The target is a bacterial nucleic acid-binding protein; the sequence shown may be only one of its domains.

Target sequence: MVVSNTSPIINLACIGRLNLLPALYGQIAIPAAVFHEIAVIDPEAPGAAEIRRAPWVQTWNVANRPLVAALSLELDPGESEAIACALERQASLLLIDERRGRSVAQRLGVPVMGLPGVLLLAKQRGIIGNIRPLLDALRHTAGFWITDALYARVMEEASET

The binder is a minibinder of 87 residues, with three helices followed by two strands.

Starting binder sequence: MTEEELADLGGFRWYLERHPEEFAASLREIIADIRRQLEEAEDEDDEILIRVVLPPPSGGGPPIEFYQFVDSEAELRALEALAERLQ

This is the structural model for those sequences.
């Protein structure tokens, strides 16, 4: 089971590529708090309508509230919910873009990936062509940041140097 | 393995626990890729992203493919220690 935080979904929606998630993973799980943030608080936000209608999205009510509270001492609430969700679901992957949240999840034994890895896998499977236009579009979208070193590494891995 | 050693494996712990034979078969390649990227890194904080391909599960199906972030040298040391134990 793949679990996602808020930002990977919003950023893919902003560049019109939300359908990469079902194409790669079939179904994903998100915490009910993440669903509410994406699809309910602002119904006109990017991705909101798509997520509300998505048959490939499973909402999960995170039960381990003490863990969420402990994680929230240093992480955003959405990240805390997503990590706790991934542990409860024994997720094979958590989609999370922020480095601090990624590091915490990894130390708890959760495999993690961000949008660069999603794009690399999509190209590897022939679902998309070149990654560069999509990654460049993500860089111009508010809320997505990638170091020049990671950008270069992704281009090398994709053979788009 | 101690709890700290398991934590140092990061997300690789999940694959070790669920696909121990397939992970062990790929472990040397994983270590070599991480070492190469660490040697090429200009900044200690540079993010390392590796592609992992595990052999197909014995029940059939495709190889297990994933991309994995490696955030620190501690993960490499934990993987190296694991490789020594499996020899």
């Amino acid at each position: 089971m793949v679990v996602s935080n808020t930002s990977p979904i919003i950023n893919l929606a902003c560049i019109g590529r939300l359908n990469l998630l079902p194409a790669l993973y079939g179904q994903i799980a998100i915490p009910a708090a993440v669903f509410h943030e994406i699809a309910v608080i602002d119904p006109e936000a990017p991705g909101a309508a798509e997520i509300r209608r998505a048959p490939w999205v499973q909402t999960w009510n995170v039960a381990n509230r003490p863990l969420v509270a402990a994680l929230s001492l240093e992480l955003d609430p959405g990240e805390s919910e997503a990590i706790a969700c991934a542990l409860e679901r024994q997720a094979s992957l958590l989609l999370i873009d922020e480095r601090r949240g990624r590091s915490v999840a990894q130390r708890l034994g959760v495999p993690v990936m961000g949008l660069p890895g999603v794009l690399l896998l999509a190209k590897q499977r022939g679902i998309i062509g070149n990654i560069r236009p999509l990654l460049d579009a993500l860089r111009h979208t508010a809320g997505f940041w990638i170091t020049d070193a990671l950008y270069a590494r992704v281009m090398e891995e994709a053979s788009e140097t | 393995m101690t709890e700290e050693e398991l934590a140092d494996l990061g997300g690789f712990r999940w694959y070790l626990e669920r696909h121990p034979e397939e992970f062990a078969a790929s472990l040397r390649e994983i270590i070599a890729d991480i070492r190469r990227q660490l040697e090429e890194a200009e900044d200690e904080d540079d993010e390392i992203l590796i592609r992992v391909v595990l052999p197909p599960p014995s029940g059939g199906g495709p190889p297990i493919e994933f991309y994995q972030f490696v955030d620190s040298e501690a993960e490499l040391r934990a993987l190296e220690a694991l490789a020594e134990r499996l020899q």

The site combined loops, chiefly Gln90 to Leu93 and Gly109 to Gly114, with neighbouring helices. It offered a nonpolar patch (Met113, Leu120, Leu121, Leu150), several arginines (Arg99, Arg102, Arg107, Arg153) and two acids, Glu156 and Glu157. Everything below is computed: the structures are models, the rankings come from a model's own scoring of the interface, and no binding was measured.

In the starting design, binder helix 2 laid Trp14 and Tyr15 against the target's loops, while Leu49, Tyr67 and Phe69 on the strands covered the nonpolar patch. Binder Asp8 and Glu47 formed salt bridges with target Arg107 and Arg102. This design was the first baseline.

## F69W on strand 2

The substitution F69W replaced a central aromatic residue with a larger one. The design was inferior by the score, and the baseline stayed as it was. Phe69 had touched target Arg102, Met113 and Leu150, and its backbone hydrogen-bonded to Gln106. Trp69 kept all of this and added Val112, but neighbouring Leu49 lost Met113 and Leu150. The larger ring may have displaced Leu49 from the nonpolar patch.

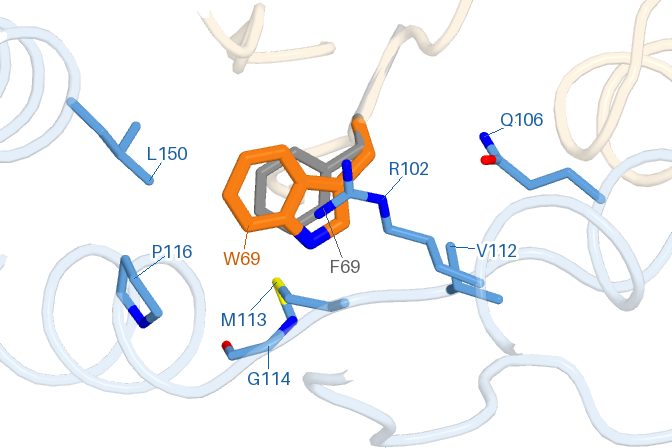
F69W, with the old side chain in gray, the new one in orange and target residues including Arg102, Met113 and Leu150 in blue. Each close-up shows one of several predicted models, with close polar atoms joined by dashes; some don't hold up in repeat predictions, and the text doesn't count them.

## E40R on helix 3 with F66H on strand 2

This design made two substitutions together, E40R and F66H. It was superior by the score and became the baseline, carrying both. Glu40 had sat near target Glu156, like charge facing like; Arg40 formed a salt bridge with it. Phe66 had no steady contact, whereas His66 rested against Ser92. Reversing the charge at 40 probably helped, but the pair was never separated, so neither substitution can take the credit.

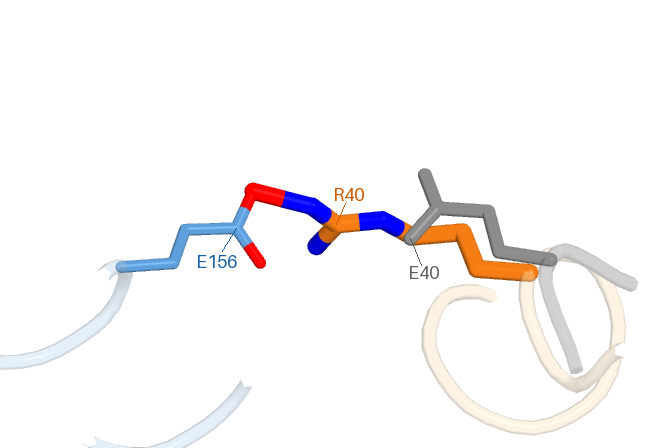
E40R beside target Glu156.

## D45N in the loop before strand 1

D45N removed a negative charge but barely changed the side chain's size. By the score, the design was level with the baseline, which was kept. The contact here was a hydrogen bond from the binder's backbone to target Arg99, and it survived the substitution. That probably explains the small effect, since the side chain itself had no listed role.

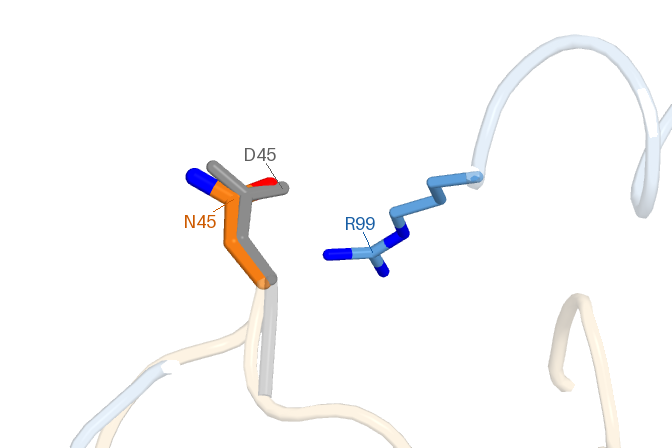
D45N near target Arg99.

## R51A on strand 1

R51A cut a long, positively charged side chain down to a methyl group. The design was far inferior by the score, and the baseline stood. Arg51 had only grazed target Gln124 and Glu157, and Ala51 reached nothing. Elsewhere, Arg18 lost its hydrogen bond to Gln90, and Asp71 lost Ser103. Losing a positive charge near Glu157 may have contributed, but such slight contacts do not account for so large a drop.

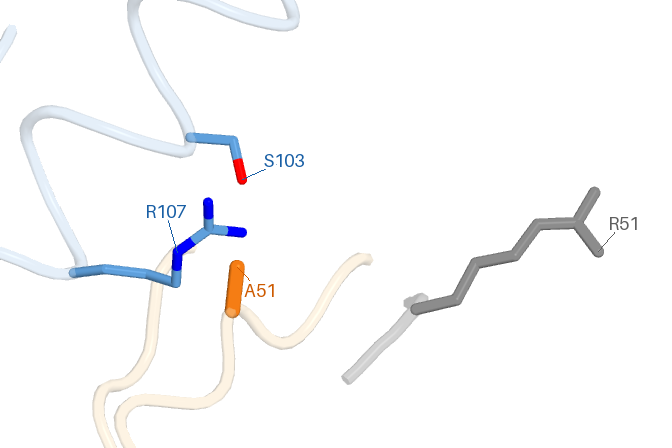
R51A, with the old binder laid onto the new pose and target Ser103 and Arg107 drawn.

## G11F on helix 2

G11F put a bulky aromatic ring where there had been no side chain. The design proved far inferior by the score and was not carried forward. Gly11 had paired backbone to backbone with target Gln106. Phe11 touched Pro111 instead, while Arg13 lost Gly109 and Trp14 lost both its hydrogen bond to the backbone of Ala91 and its contact with that residue. New contacts from Asp46, Glu47 and Glu65 did not compensate. The likely problem was bulk at a place where the binder's backbone lay close to the target.

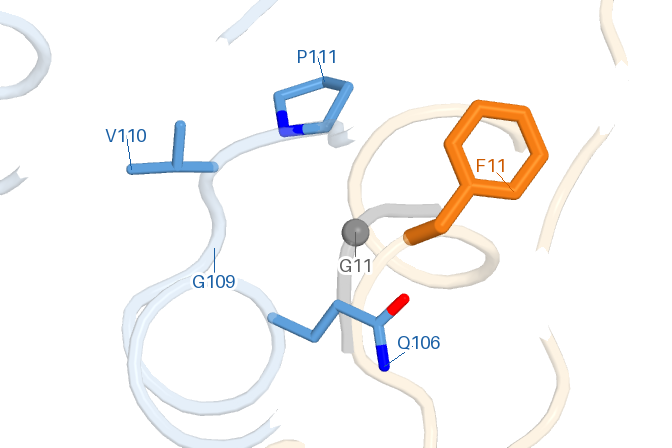
G11F near target Gln106, Gly109, Val110 and Pro111.

## E47I in the loop before strand 1

E47I exchanged an acid for a branched nonpolar residue. The score could not separate this design from the baseline, which remained in place. Glu47 had formed a salt bridge with target Arg102 and touched Leu150; Ile47 kept only Leu150. Hydrogen bonds from binder residues 45 and 71 also disappeared, while Trp14, Tyr15 and Leu49 each gained a contact. The retained nonpolar contact may have helped offset the lost charge pair.

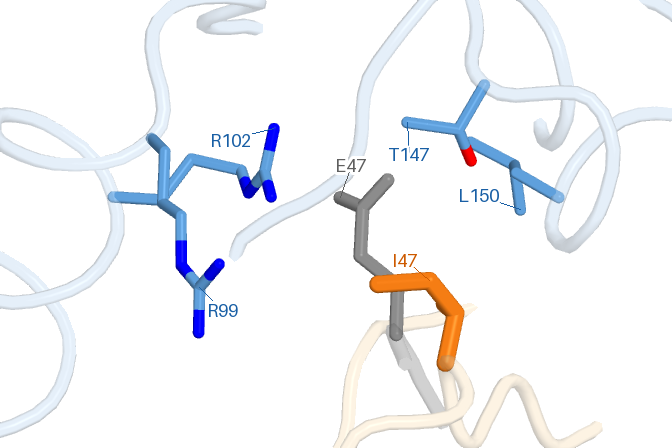
E47I among target Arg99, Arg102, Thr147 and Leu150.

## A7M on helix 1

A7M lengthened a small side chain at the edge of the interface. The design was far inferior by the score, so the baseline did not change. Ala7 had come only marginally near target Gln106 and Arg107. The model gave no reliable placement for the Met7 variant, so its contacts cannot be read. Crowding by the longer side chain is possible, but unproven.

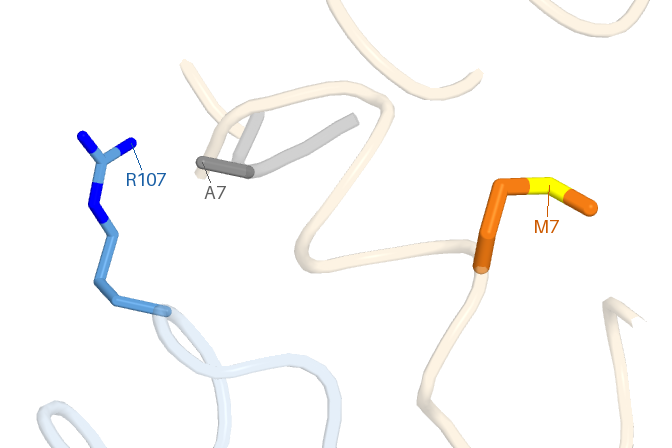
A7M, with the variant laid onto the earlier design's pose near target Arg107.

## W14R on helix 2

W14R replaced a broad aromatic side chain with a charged, flexible one. The design came out far inferior by the score, leaving the baseline untouched. Trp14 had hydrogen-bonded to the backbone of target Ala91 and lain against Ala91, Ser92 and Pro111. Arg14 kept the hydrogen bond and Pro111 but lost the other two contacts; Arg13 also lost Gly109, and Asp71 lost Ser103. The loss of aromatic surface was probably costly, since the hydrogen bond alone did not preserve the score.

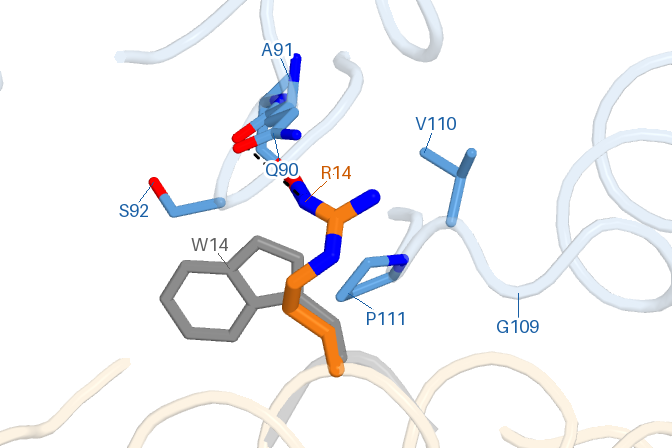
W14R against the target loops, including Ala91, Ser92 and Pro111.

## Y67W on strand 2

Y67W exchanged one aromatic residue for a larger one. The design was superior by the score and became the new baseline, adding Trp67 to Arg40 and His66. Tyr67 had touched target Gly117, Leu120, Leu121 and Glu157. Trp67 kept all four, added Met113 and Gln124, and hydrogen-bonded to Gln124. Its larger nonpolar surface probably suited this patch. Glu4 also gained a salt bridge with Arg107, and Tyr15 a contact with Pro111.

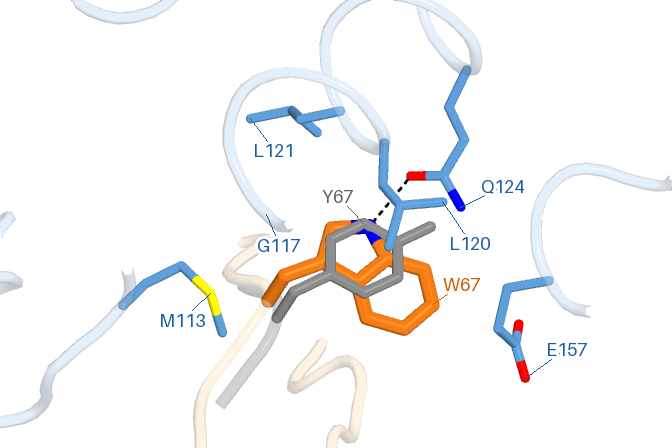
Y67W over target Met113, Leu120, Leu121 and Gln124.

## R13F on helix 2

R13F traded a positive charge for an aromatic ring. By the score the design was far inferior, and the baseline was retained. Arg13 had rested against target Gly109. With Phe13 the model settled on no dependable arrangement, so there are no new contacts to compare. One modest contact with a glycine does not explain the size of the loss.

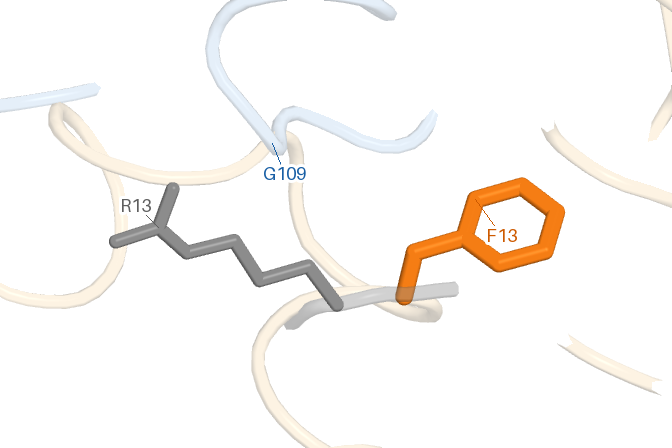
R13F, with the variant laid onto the earlier design's pose near target Gly109.

## Q37E on helix 3

Q37E turned a neutral side chain into a negatively charged one of nearly the same size. The design was superior by the score, and Glu37 joined the baseline. Gln37 had hydrogen-bonded to target Arg153; Glu37 formed a salt bridge with it. Opposite charges probably made this the better match. Nearby changes were mixed: Gly11 regained its backbone pairing with Gln106 and Trp14 reached Gln90, but Glu4 lost Arg107, and His66 moved from Ser92 to Leu93.

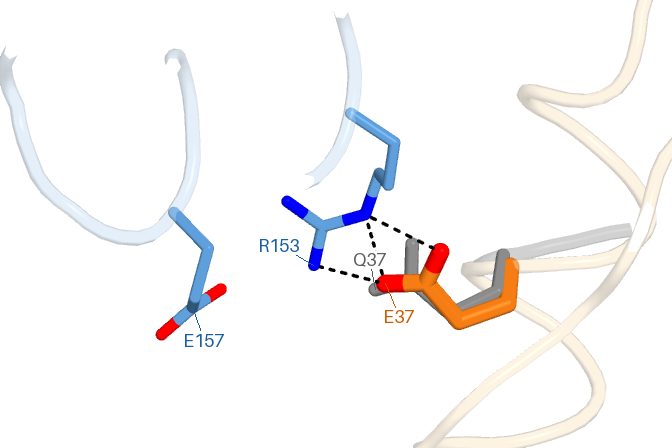
Q37E facing target Arg153, with Glu157 nearby.

## E37D on helix 3

E37D shortened the new acid while keeping its charge. This design matched the baseline by the score, and Glu37 was kept. Asp37 retained the salt bridge with target Arg153 and lay against it, as did Leu49. The preserved charge probably mattered more here than the side chain's length.

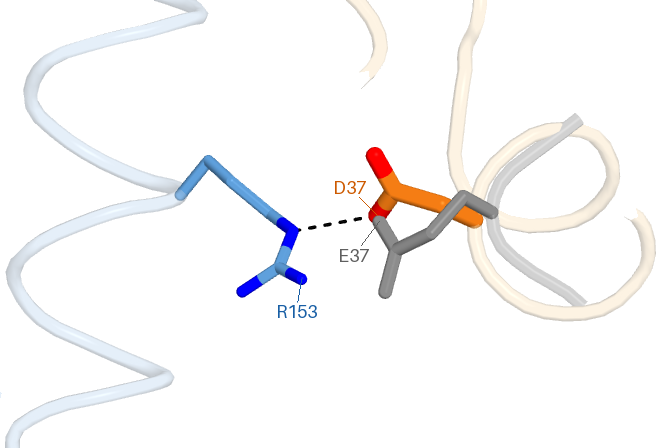
E37D beside target Arg153.

## R51E on strand 1

R51E reversed the charge at a position already tried as alanine. The design was far inferior by the score, and the baseline held. Arg51 now made only a glancing contact with target Gln124, and the model produced no trustworthy pose for the Glu51 variant. Both replacements removed the positive charge, which suggests that it matters, though the target contacts do not show how.

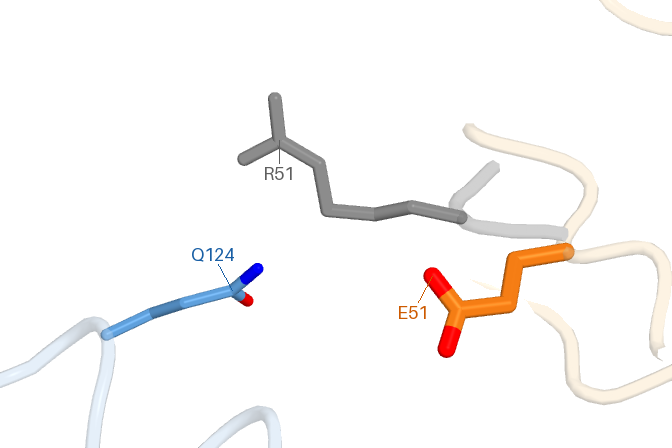
R51E, with the variant laid onto the earlier design's pose near target Gln124.

## D71H in the loop after strand 2

D71H replaced an acid with a ring-shaped polar residue. The design ranked equal to the baseline by the score, so Asp71 stayed. Asp71 had hydrogen-bonded to target Ser103 and touched both Ser103 and Gln106. His71 lost the hydrogen bond but kept both contacts, which may be why little changed. Glu47 also came to rest against Arg99.

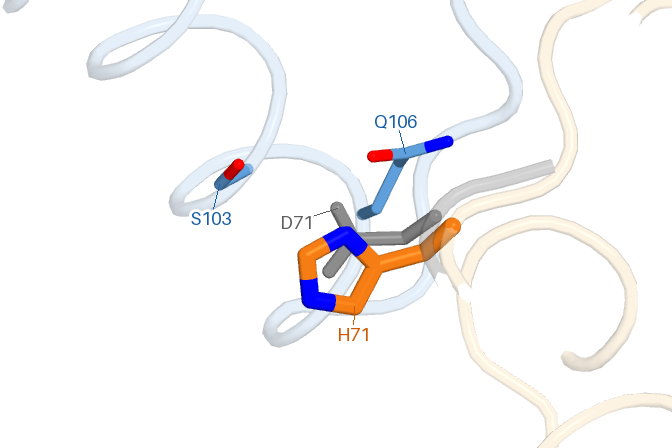
D71H near target Ser103 and Gln106.

## L49R on strand 1

L49R put a long, charged side chain in place of a nonpolar one. The design was far inferior by the score and was set aside. Leu49 had lain against target Met113, and the model offered no credible pose for the Arg49 variant. A positive charge was probably a poor match for this nonpolar surface.

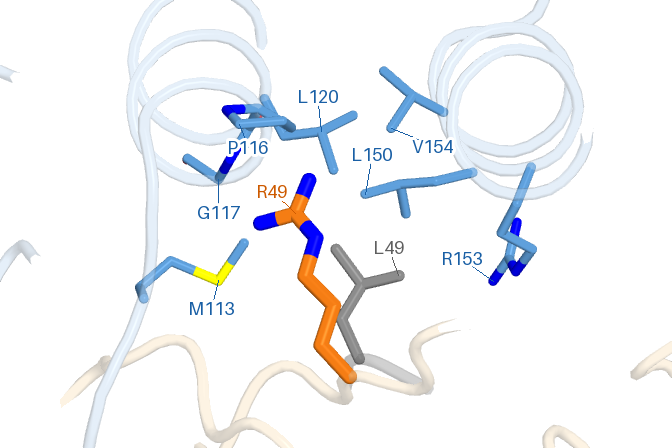
L49R, with the variant laid onto the earlier design's pose near target Met113, Leu120 and Leu150.

## E47W in the loop before strand 1

E47W brought a large aromatic residue to the position where isoleucine had been tried. The design was inferior by the score, and Glu47 remained in the baseline. Glu47 had formed a salt bridge with target Arg102 and touched Leu150. Trp47 lost both, only skimming Arg99 and Arg102, and hydrogen bonds from Gly11, Asp45 and Asp71 vanished too. Ile47 had kept Leu150, so tryptophan's size may have been the difficulty.

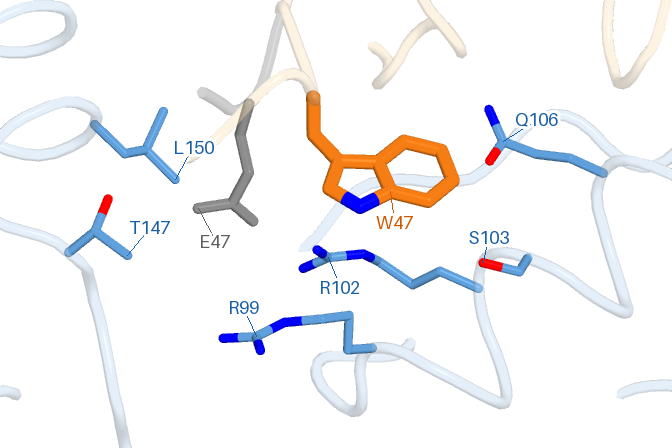
E47W among target Arg99, Arg102 and Leu150.

## F69L on strand 2

F69L made the central strand residue smaller and removed its ring. The design was inferior by the score, and Phe69 stayed in the baseline. Leu69 kept target Arg102, Met113 and the backbone hydrogen bonds to Gln106 and Val112, but lost side-chain contact with Val112 and Leu150. Gly11 also lost its pairing with Gln106. The smaller side chain probably covered too little of the patch.

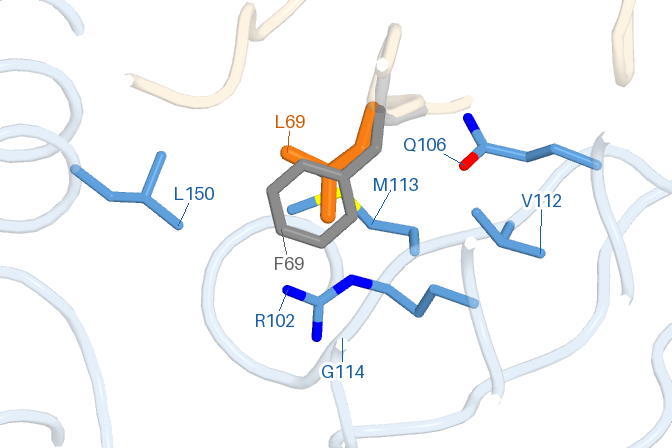
F69L near target Arg102, Val112, Met113 and Leu150.

## R18L on helix 2

R18L replaced a charged side chain with a nonpolar one. The design was far inferior by the score, and the baseline kept Arg18. Arg18 had hydrogen-bonded to target Gln90 and lain against it; Leu18 made no lasting contact. Trp14 also lost Gln90, and Gly11 lost Gln106, despite new contacts from Ala7 and Arg13 around Arg107 and Leu108. Leucine cannot form a side-chain hydrogen bond, which probably contributed.

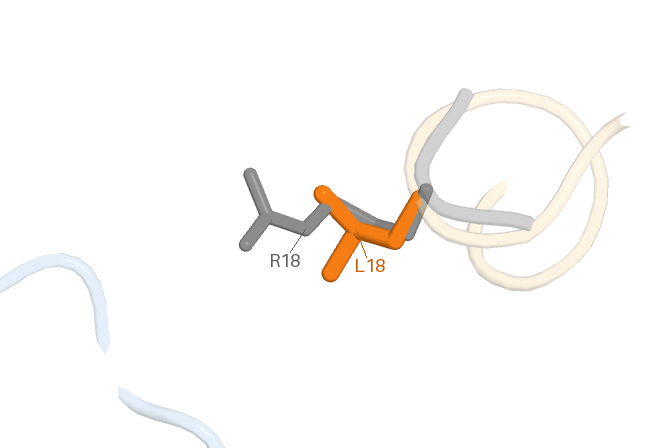
R18L, with the old binder laid onto the new pose and no target residue close enough to be drawn.

## The best design

The best design carried Q37E, E40R, F66H and Y67W, and was far superior to the starting design by the computed score.

Final binder sequence: MTEEELADLGGFRWYLERHPEEFAASLREIIADIRRELERAEDEDDEILIRVVLPPPSGGGPPIEHWQFVDSEAELRALEALAERLQ

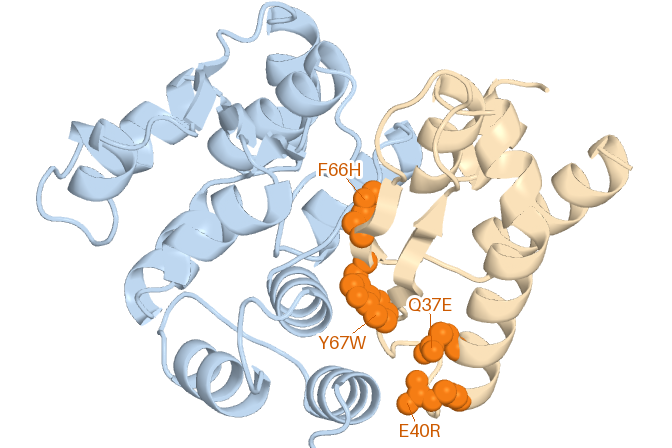
The whole final complex, with the target in pale blue, the binder in pale orange and the side chains that differ from the start as orange spheres.

## What this target wants from a binder

The predictions favor aromatic cover in three places: tryptophan at binder position 14 against the loop from Gln90 to Ser92 and Pro111, tryptophan at 67 over Met113, Leu120 and Leu121, and phenylalanine at 69, where both a larger and a smaller residue did worse. Position 49 should stay nonpolar, as arginine there was strongly disfavored.

Charge should answer charge. An acid at 37 suited target Arg153, with glutamate and aspartate ranking alike. Arginine at 40 is favored only as part of a pair with His66, and in the final model it lay near Arg153 rather than in a salt bridge with Glu156, so its role is uncertain. Arginines at 13, 18 and 51 are best kept: every replacement tried was far worse, though the contacts explain this only partly.

Small residues are favored at 7 and 11, where added bulk ranked far lower. Position 47 accepted glutamate or isoleucine but not tryptophan, while 45 and 71 each tolerated the one change tried. The main things to avoid are bulk where the helices run close to the target, charge on the nonpolar patch, and the loss of helix 2's aromatic and arginine contacts.